# Recognizing the CsrA surface: a nanobody case study

The target is the translational regulator CsrA, a small bacterial RNA-binding protein; the sequence used may cover only one domain of it. The binder is a nanobody, a single antibody domain that reaches its target mainly through three loops, CDR1 to CDR3. No one has made or tested any binder described here: structures and binding effects alike are computed predictions.

Target, CsrA: MLIITRRPGEKLMIGDDVVIEVIEVSGSSVRIGIAAPKSVPVYREEIYSAVKAENTAAATADPGQLPEELPAQSPQKSSPPGS

Starting design, nanobody: QVQLVESGGGPVEAGGSLRLSCAASGRTFSIYYMAWFRQAPGKEREFLSVLNWKTGRTSIADSVKGRFTMSRDPAKITVYLQMNGLKPEDTAVYYCAAIYYDYYDYYGTRLADADWGQGTQVTVSS

Predicted starting complex, target first:
């Protein structure tokens, strides 16, 4: 495991296309900014296994049509970064 | 925001069966997947099953395959977890999750996120 220290406003790069930024450190919580291309989805860890299981099942059932092409019926909303 | 209400938990003897229900309301058009998880005291939350809301396809975790099945009633926007052959180690709080995607910034960063129910207790006595 790589461990690094960042202050609020500082960033780190993962490859060329993924940016992580420490926005704010407040008590027991940290606000983290993430910029990543569409091909690199972000998951809350507690649901990752469910999404991976469905992605695997979808690829097996329809190899030509991967599940990443979901309708944009939920554009920007007040999810954790927006609230 | 999807509101979820689990029901159907309770005490049951080993070898018995229960069917859990999770009814969804609110912004249900945003749901991509519905899932069941559980958490036993002192343990991390464990994935059990997921259902693709568009296709009805289900996947079950290996640990409970053959004993648990997931199904839905799309008219009631409700999912079920049928639990057979229950064992004391199945004792846990069972949670329903509605999983959706948010697109947050100009990069098109995609977050897989969830709304959770309050959970329903299942207690399996030996």
């Amino acid at each position: 495991m790589l461990i690094i220290t960042r202050r609020p406003g500082e960033k780190l790069m993962i490859g060329d296309d993924v940016v992580i930024e420490v926005i704010e450190v407040s008590g027991s919580s940290v606000r983290i900014g993430i910029a990543a291309p569409k091909s690199v989805p972000v998951y809350r860890e507690e649901i990752y296994s469910a999404v991976k299981a469905e992605n695997t099942a979808a690829a097996t059932a329809d190899p030509g049509q991967l599940p990443e092409e979901l309708p944009a019926q939920s554009p920007q909303k007040s999810s954790p970064p927006g609230s | 925001q999807v509101q979820l209400v689990e029901s159907g938990g309770g005490p049951v003897e080993a070898g018995g069966s229960l069917r859990l229900s999770c009814a969804a309301s609110g912004r249900t058009f945003s749901i991509y997947y519905m899932a069941w998880f559980r958490q036993a005291p002192g343990k991390e939350r464990e994935f059990l099953s997921v259902l693709n809301w568009k296709t009805g396809r289900t996947s079950i975790a290996d640990s409970v395959k053959g004993r648990f099945t997931m199904s839905r009633d799309p008219a009631k926007i409700t999912v079920y977890l049928q639990m057979n052959g229950l064992k004391p180690e199945d004792t846990a709080v069972y949670y329903c999750a509605a999983i959706y995607y948010d697109y947050y910034d100009y990069y098109g960063t995609r977050l897989a996120d969830a709304d959770w129910g309050q959970g329903t207790q299942v207690t399996v006595s030996s």

Residues are numbered sequentially along each chain, not by an antibody scheme. In the modelled complex, the binder covers a target helix from Glu46 to Ala58, the loop from Pro41 to Arg44, and part of the C-terminal tail around Leu70 to Pro81. CDR3 does most of the work. Its Leu111 and Ala112 lie on the 41–44 loop, Asp113 pairs with the target's Arg44, and Asp102 pairs with Lys77. CDR2 faces the helix, where Asn52 and Arg57 both engage Glu54. CDR1 contributes Tyr32, near the tail, and Tyr33, against Val51 and Glu54. Framework residues Phe37, Phe47 and Trp116 cover the helix's other end. This design is the first baseline; each variant is compared with the best design so far.

## p.Ser30Arg/Tyr32Thr/Arg57Glu/Tyr101Arg

In CDR1, Ser30 only grazes the target's Ser74, while Tyr32 lies on Leu70 and Pro71 and its side chain hydrogen-bonds to the backbone of Pro71. In CDR2, Arg57 forms a salt bridge with Glu54 and rests on Ala57 and Ala58. Tyr101, in CDR3, covers Leu70.

Quick pass on the four changes: together they seem to hurt predicted binding, by a large margin. The model offers no reliable placement for the variant, so new contacts cannot be read. One likely contributor is Glu57, which puts a negative charge where the target already presents Glu54. The baseline is unchanged.

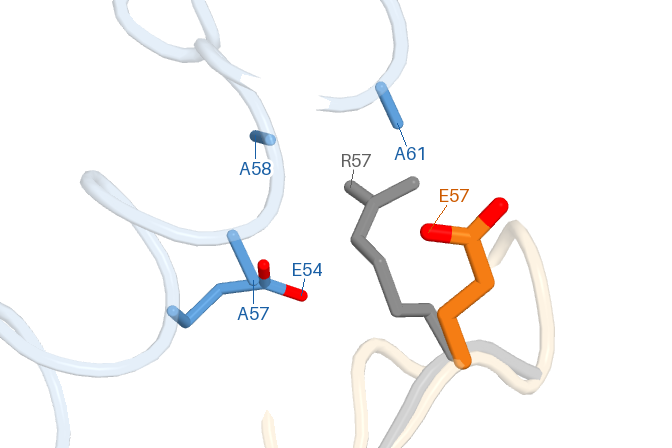
The change p.Arg57Glu near target residues Glu54, Ala57, Ala58 and Ala61, with the variant laid onto the earlier design's pose; the old side chain is gray, the new one orange and the target's residues blue. In every panel, a dashed line is a polar contact in that particular model; the description keeps to bonds found in a majority of the models.

## p.Phe29Met/Arg57His/Gly108Ala/Asp113Glu

Phe29, in CDR1, has no lasting contact with the target. Arg57 again pairs with Glu54, and Gly108, in CDR3, brushes Ala36 and Lys38. Asp113 holds Arg44 through a salt bridge.

This mutant classifies as affinity-reducing by prediction, plainly but not drastically. Its pose is too uncertain to interpret, and Glu113 even keeps the original negative charge, so the cause stays open. The starting design remains the baseline.

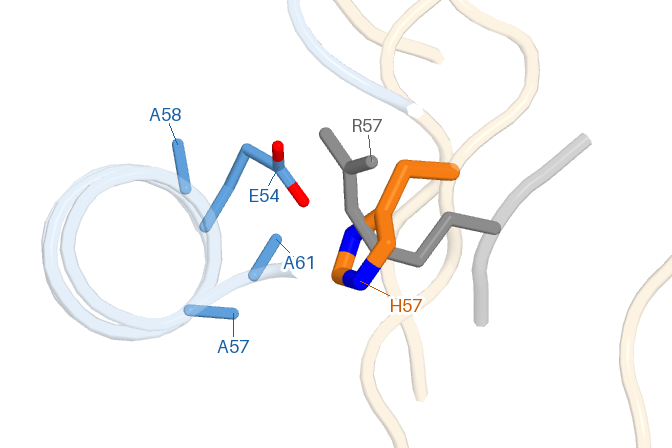
The change p.Arg57His near target residues Glu54, Ala57, Ala58 and Ala61.

## p.Tyr100Trp/Tyr107Phe/Leu111Phe/Ala112Phe

All four positions are in CDR3. Tyr100 has no settled contact, and Tyr107 sits on the target's Ala35. Leu111 covers Val42 and Tyr43. Ala112 touches Tyr43, and its backbone hydrogen-bonds with the backbones of Val42 and Arg44.

The way I see it, this set is a plain gain for predicted binding. Phe111 now also reaches Arg44, and Phe112 covers Pro41, Tyr43 and Val51 while keeping its backbone bonds. Elsewhere, Ser59 gains contact with Ala53 and Tyr103 with Lys38, while Tyr32 loses Pro71. The larger aromatic surface at 111 and 112 probably helps, though the changes were not separated. All four carry forward into a new baseline.

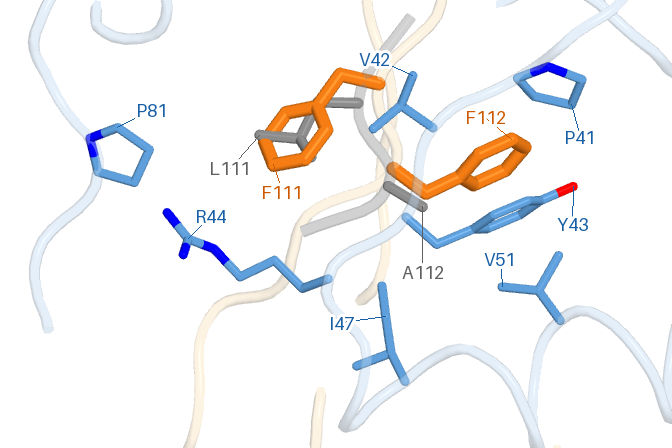
The changes p.Leu111Phe and p.Ala112Phe near target residues Pro41, Val42, Tyr43, Arg44, Ile47, Val51 and Pro81.

## p.Ser30Ala/Lys54Thr/Phe112Tyr/Asp113Thr

In the new baseline, Ser30 grazes Leu70, and Lys54, in CDR2, forms a salt bridge with the target's Glu68. Phe112 has the contacts just described, and Asp113 pairs with Arg44.

Set against the running best, this variant's predicted target affinity is far lower. No dependable pose comes with it. Threonine is uncharged, so neither salt bridge can survive at 54 or 113, a probable part of the loss. The baseline stands.

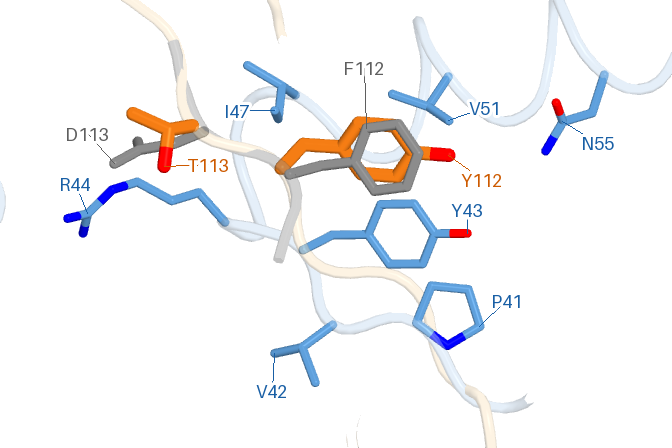
The changes p.Phe112Tyr and p.Asp113Thr near target residues Pro41, Val42, Tyr43, Arg44, Ile47, Val51 and Asn55, with the variant laid onto the earlier design's pose.

## p.Tyr32Phe/Val50Tyr/Arg110Gly/Phe111Thr

Tyr32 now lies on Glu68, its side chain hydrogen-bonding to that residue's backbone. Val50, in CDR2, fits against Ala50 and Glu54. Arg110 covers Pro41 and shares a backbone-to-backbone bond with Val42, and Phe111 spans Val42, Tyr43 and Arg44.

Assuming the binder acquires these four changes, its complex with the target is predicted to be far less stable. The variant cannot be placed with confidence. Glycine and threonine offer much less surface than the arginine and phenylalanine they replace, which may explain part of the drop. None of the changes is kept.

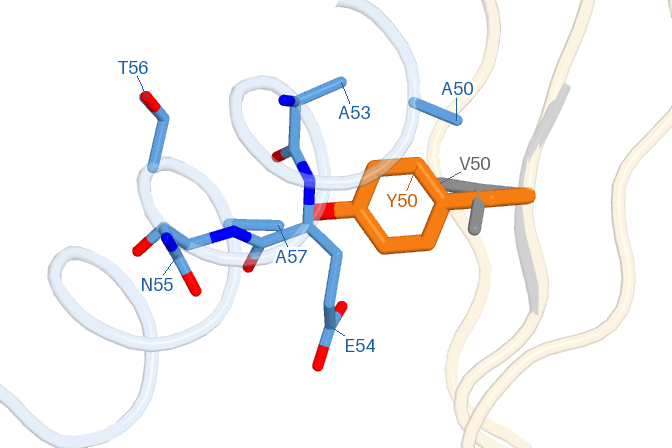
The change p.Val50Tyr near target residues Ala50, Ala53, Glu54, Asn55, Thr56 and Ala57, with the variant laid onto the earlier design's pose.

## p.Tyr32His/Tyr103Lys/Asp105Met/Gly108Tyr

Tyr32 engages Glu68, and Tyr103 lies against Lys38. Asp105 skims Ile34 and Ala35, while Gly108 skims Ala36 and Lys38.

Swap in this set and the result is, by prediction, a weaker binder. The modelled pose shifts. His32, Lys103 and Met105 find no stable partners, and Tyr108 only grazes Ala36 and Pro37. Thr109 gains Val42, but Ser59 loses Ala53, Phe107 loses Ala35 and Phe111 loses Tyr43. Lys103 places a positive charge near the target's Lys38, a plausible source of repulsion. The baseline is retained.

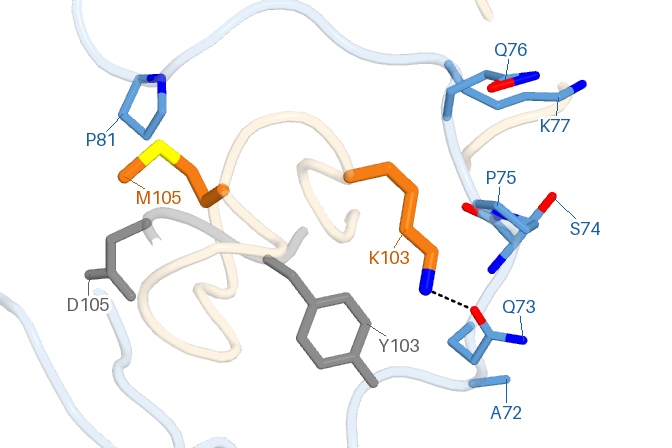
The changes p.Tyr103Lys and p.Asp105Met near target residues Ala72 to Lys77 and Pro81, with the old binder laid onto the new pose.

## p.Arg57Pro/Ile99Thr/Tyr104Phe/Asp105Glu

Arg57 pairs with Glu54 beside Ala57 and Ala58. In CDR3, Ile99 is buried against the target's Ile47, Tyr104 rests on Lys77, and Asp105 has only slight contact with Ile34 and Ala35.

Quick pass on this group: it seems to hurt predicted binding badly. Its pose is unreliable. Threonine is more polar than isoleucine and so probably suits Ile47 less well, but the group does not isolate that effect. The previous design stays in place.

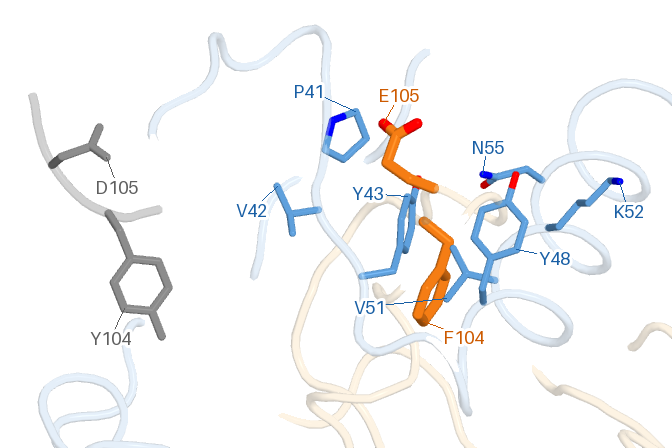
The changes p.Tyr104Phe and p.Asp105Glu near target residues Pro41, Val42, Tyr43, Tyr48, Val51, Lys52 and Asn55, with the variant laid onto the earlier design's pose.

## p.Phe29Asp/Tyr104Asp/Phe112Ala/Asp113Tyr

Phe29 grazes Pro71 and Gln73, and Tyr104 rests on Lys77. Phe112 covers Pro41, Tyr43 and Val51, and Asp113 pairs with Arg44.

The mutant's predicted classification is strongly affinity-reducing. The model does not settle on a pose. Ala112 gives up most of the aromatic surface, and Tyr113 lacks the negative charge facing Arg44; both probably matter. The baseline does not move.

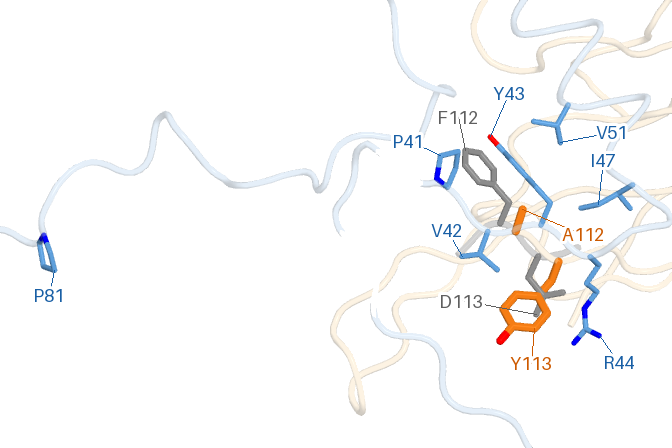
The changes p.Phe112Ala and p.Asp113Tyr near target residues Pro41, Val42, Tyr43, Arg44, Ile47, Val51 and Pro81.

## p.Tyr32Phe/Tyr104Trp/Phe111Tyr/Asp113Glu

These residues touch Glu68 (Tyr32), Lys77 (Tyr104), the 42–44 loop (Phe111) and Arg44 (Asp113). Each replacement is conservative: three aromatics remain aromatic, and one acid remains an acid.

The way I see it, the set is a heavy loss for predicted binding. With no trustworthy pose, the contacts do not show why such mild changes cost so much. The baseline holds.

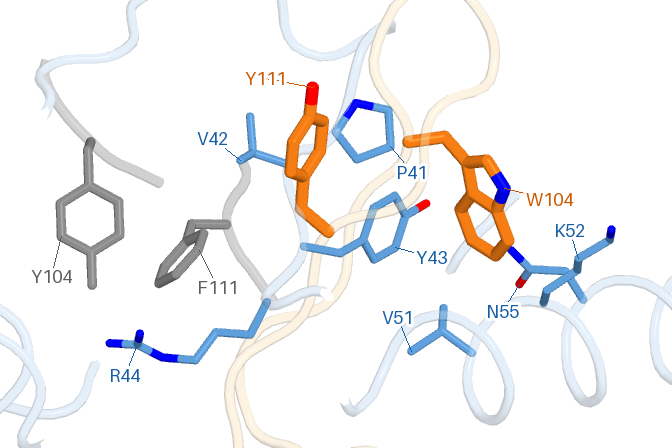
The changes p.Tyr104Trp and p.Phe111Tyr near target residues Pro41, Val42, Tyr43, Arg44, Val51, Lys52 and Asn55, with the variant laid onto the earlier design's pose.

## p.Ser30Leu

This single change is in CDR1, where Ser30 has only marginal contact with the target's Leu70.

Measured against the running best, the variant's predicted affinity is far lower. Because nothing else differs, the loss belongs to leucine at this position. The old contact is too slight to explain it, and the new pose is too uncertain to help. Serine stays.

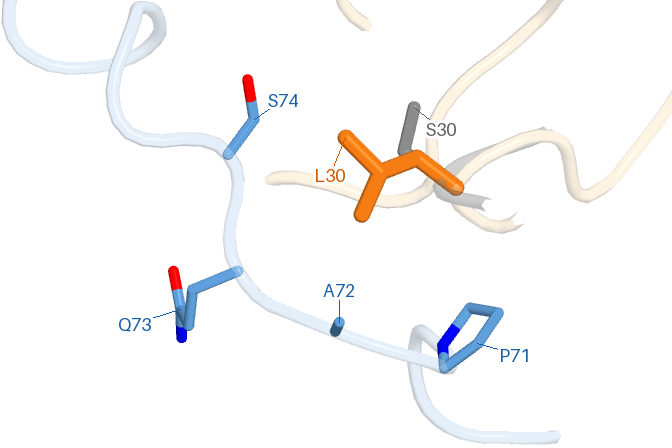
The change p.Ser30Leu near target residues Pro71, Ala72, Gln73 and Ser74, with the variant laid onto the earlier design's pose.

## p.Tyr32Asp

Tyr32 lies on Glu68 in the baseline, and its side chain hydrogen-bonds to that residue's backbone.

Assuming the binder acquires this one change, the complex is predicted to be more stable, a plain improvement. Asp32 forms a salt bridge with the target's Lys77, and the side chain of Asp102 gains a hydrogen bond to the backbone of Ser79. The likely reason is charge: an acid here meets a lysine instead of lying beside Glu68. Asp32 joins the baseline.

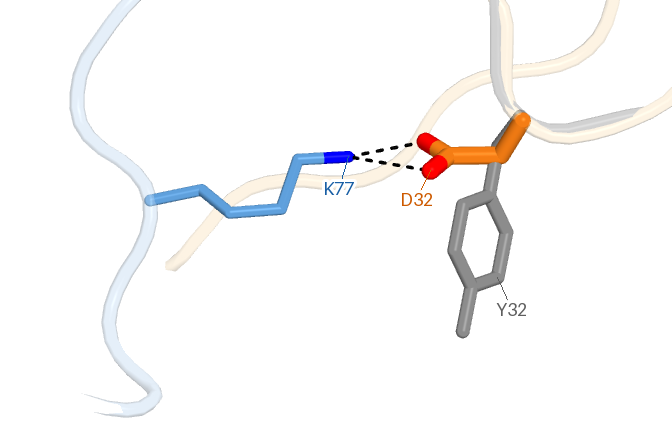
The change p.Tyr32Asp near target residue Lys77, with the old binder laid onto the new pose.

## p.Asp102Gln

Asp102, in CDR3, lies on Lys77 and Ser78, and its side chain hydrogen-bonds to the backbones of Ser78 and Ser79.

Swap in glutamine and the design becomes a weaker binder by prediction. Gln102 holds no steady contact, and Trp100 also loses Pro81. Glutamine is neutral, so it probably suits the neighborhood of Lys77 less well. Asp102 is kept.

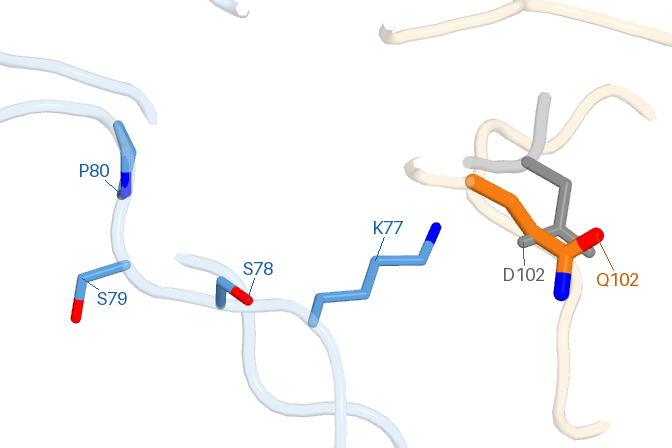
The change p.Asp102Gln near target residues Lys77, Ser78, Ser79 and Pro80.

## p.Trp100Ile/Tyr101Ser/Phe111Ile/Asp115Glu

Trp100 covers the target's Pro81. Tyr101 lies on Lys77, and its backbone hydrogen-bonds to that residue. Phe111 spans Val42, Tyr43 and Arg44, while Asp115 has no settled contact.

Quick pass on the set: it seems to hurt predicted binding severely. Its pose cannot be relied on. Three aromatic side chains disappear at once, which probably strips contact surface from both the tail and the loop. The baseline is unaltered.

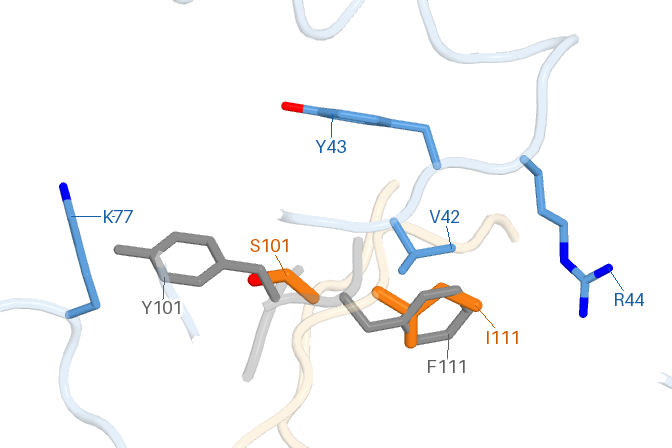
The changes p.Tyr101Ser and p.Phe111Ile near target residues Val42, Tyr43, Arg44 and Lys77.

## p.Phe29Asp/Tyr33Gln/Tyr101Phe/Tyr103Phe

Phe29 has no steady partner, and Tyr33 lies on Glu54. Tyr101 engages Lys77, and Tyr103 covers Lys38, Gln76 and Lys77.

Predicted classification for this mutant: affinity-reducing, by a wide margin. The pose shifts. Gln33 still meets Glu54 and Phe103 keeps Lys38, but Phe101 loses Lys77. So do Asp32, with its salt bridge, and Asp102, while Trp100 leaves Pro81. The loss of this cluster around the tail is the likeliest reason, though no single change can be blamed. The baseline continues.

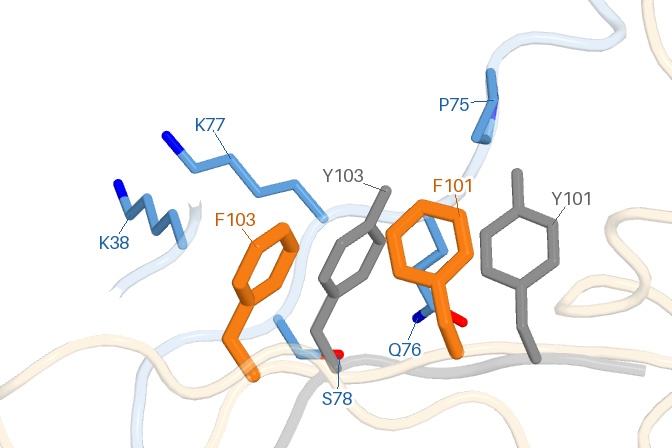
The changes p.Tyr101Phe and p.Tyr103Phe near target residues Lys38, Pro75, Gln76, Lys77 and Ser78.

## p.Ile99Val/Asp102Thr/Tyr103Phe/Asp113Pro

Ile99 sits on Ile47, and Asp102 engages Lys77, Ser78 and Ser79. Tyr103 covers Lys38, Gln76 and Lys77, and Asp113 pairs with Arg44.

The way I see it, this combination is a large loss for predicted binding. No firm pose emerges. Two acids facing basic target residues become uncharged, which is probably costly. The baseline is left as it was.

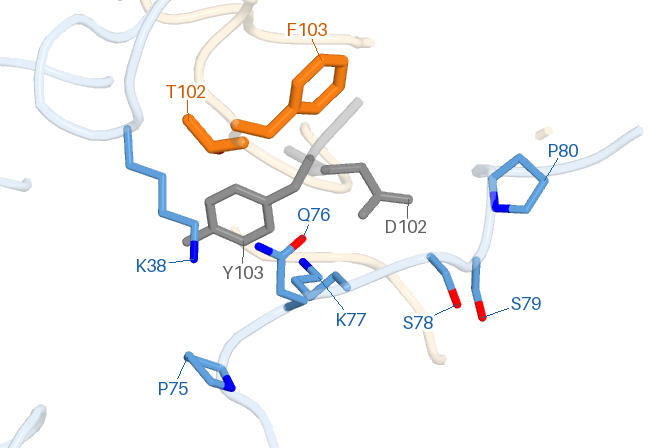
The changes p.Asp102Thr and p.Tyr103Phe near target residues Lys38 and Pro75 to Pro80, with the variant laid onto the earlier design's pose.

## p.Ser30Asp/Arg57Ile/Ser59Ala/Arg110Lys

Ser30 grazes Lys77 and Pro81. Arg57 pairs with Glu54 and rests on Ala57 and Ala58, while Ser59 makes slight contact with Ala53 and Ala57. Arg110 covers Pro41 and shares its backbone bond with Val42.

Beside the running best, this variant's predicted target affinity is higher, a plain step. Ile57 gives up the salt bridge but keeps both alanines and adds Leu66. Ala59 settles on Ala53, as does Val50, and Lys110 preserves its predecessor's contacts. Asp30 still only grazes Lys77. Better apolar matching in CDR2 is a reasonable inference, but the four changes are not separable. All are carried forward.

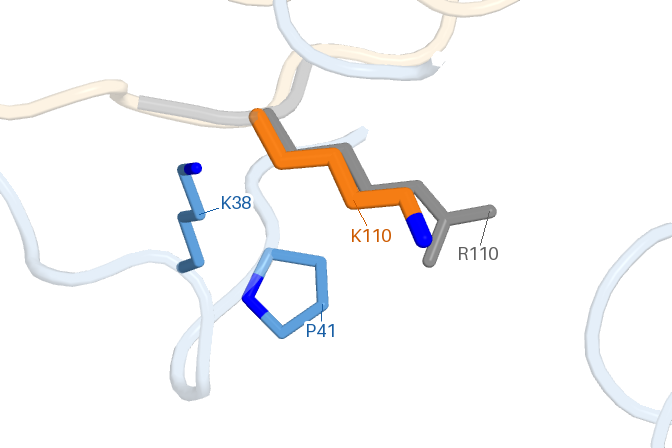
The change p.Arg110Lys near target residues Lys38 and Pro41.

## The final design

This last variant is the best design overall, and it is predicted to be far better than the starting one. It differs at nine positions: Asp30, Asp32, Ile57, Ala59, Trp100, Phe107, Lys110, Phe111 and Phe112.

Final design, nanobody: QVQLVESGGGPVEAGGSLRLSCAASGRTFDIDYMAWFRQAPGKEREFLSVLNWKTGITAIADSVKGRFTMSRDPAKITVYLQMNGLKPEDTAVYYCAAIWYDYYDYFGTKFFDADWGQGTQVTVSS

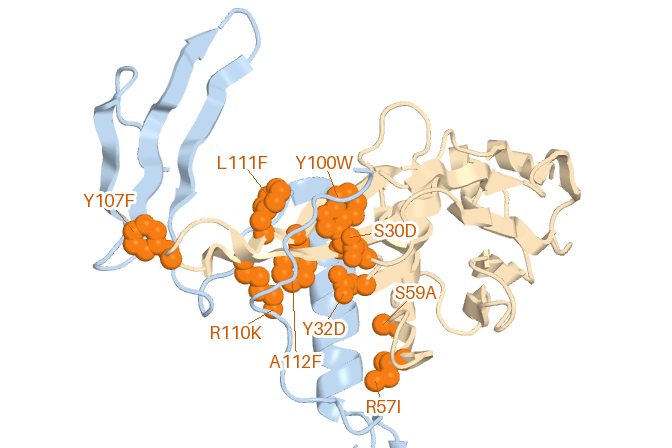
The whole final complex, with the target pale blue, the binder pale orange and the side chains that differ from the start shown as orange spheres.

## What this target wants from a binder

The predictions favor a binder that matches three different surfaces.

The 41–44 loop calls for broad aromatic side chains. Phenylalanine at 111 and 112 arrived in an improved design, and every later replacement there came in a group that lost. Beside them, aspartate at 113 suits Arg44. Glutamate, threonine, tyrosine and proline all appeared in losing groups, though never alone.

The tail around Lys77 favors acids. The evidence is clearest here because single changes support aspartate at both 32 and 102. Aromatic residues at 100, 101 and 103 add contact, and a lysine at 103 looks unwise near Lys38. Leucine at 30 is best avoided, for reasons the contacts do not reveal; aspartate is tolerated there within an improved group.

The helix wants compact, apolar side chains from CDR2: valine at 50, isoleucine at 57 and alanine at 59, with Asn52 bonding to Glu54. Position 57 need not be charged, but glutamate seems a poor choice so close to Glu54. Isoleucine at 99 likewise suits Ile47. One loose end remains: Lys54 lies near Lys77, a pairing of like charges that the final design leaves unresolved.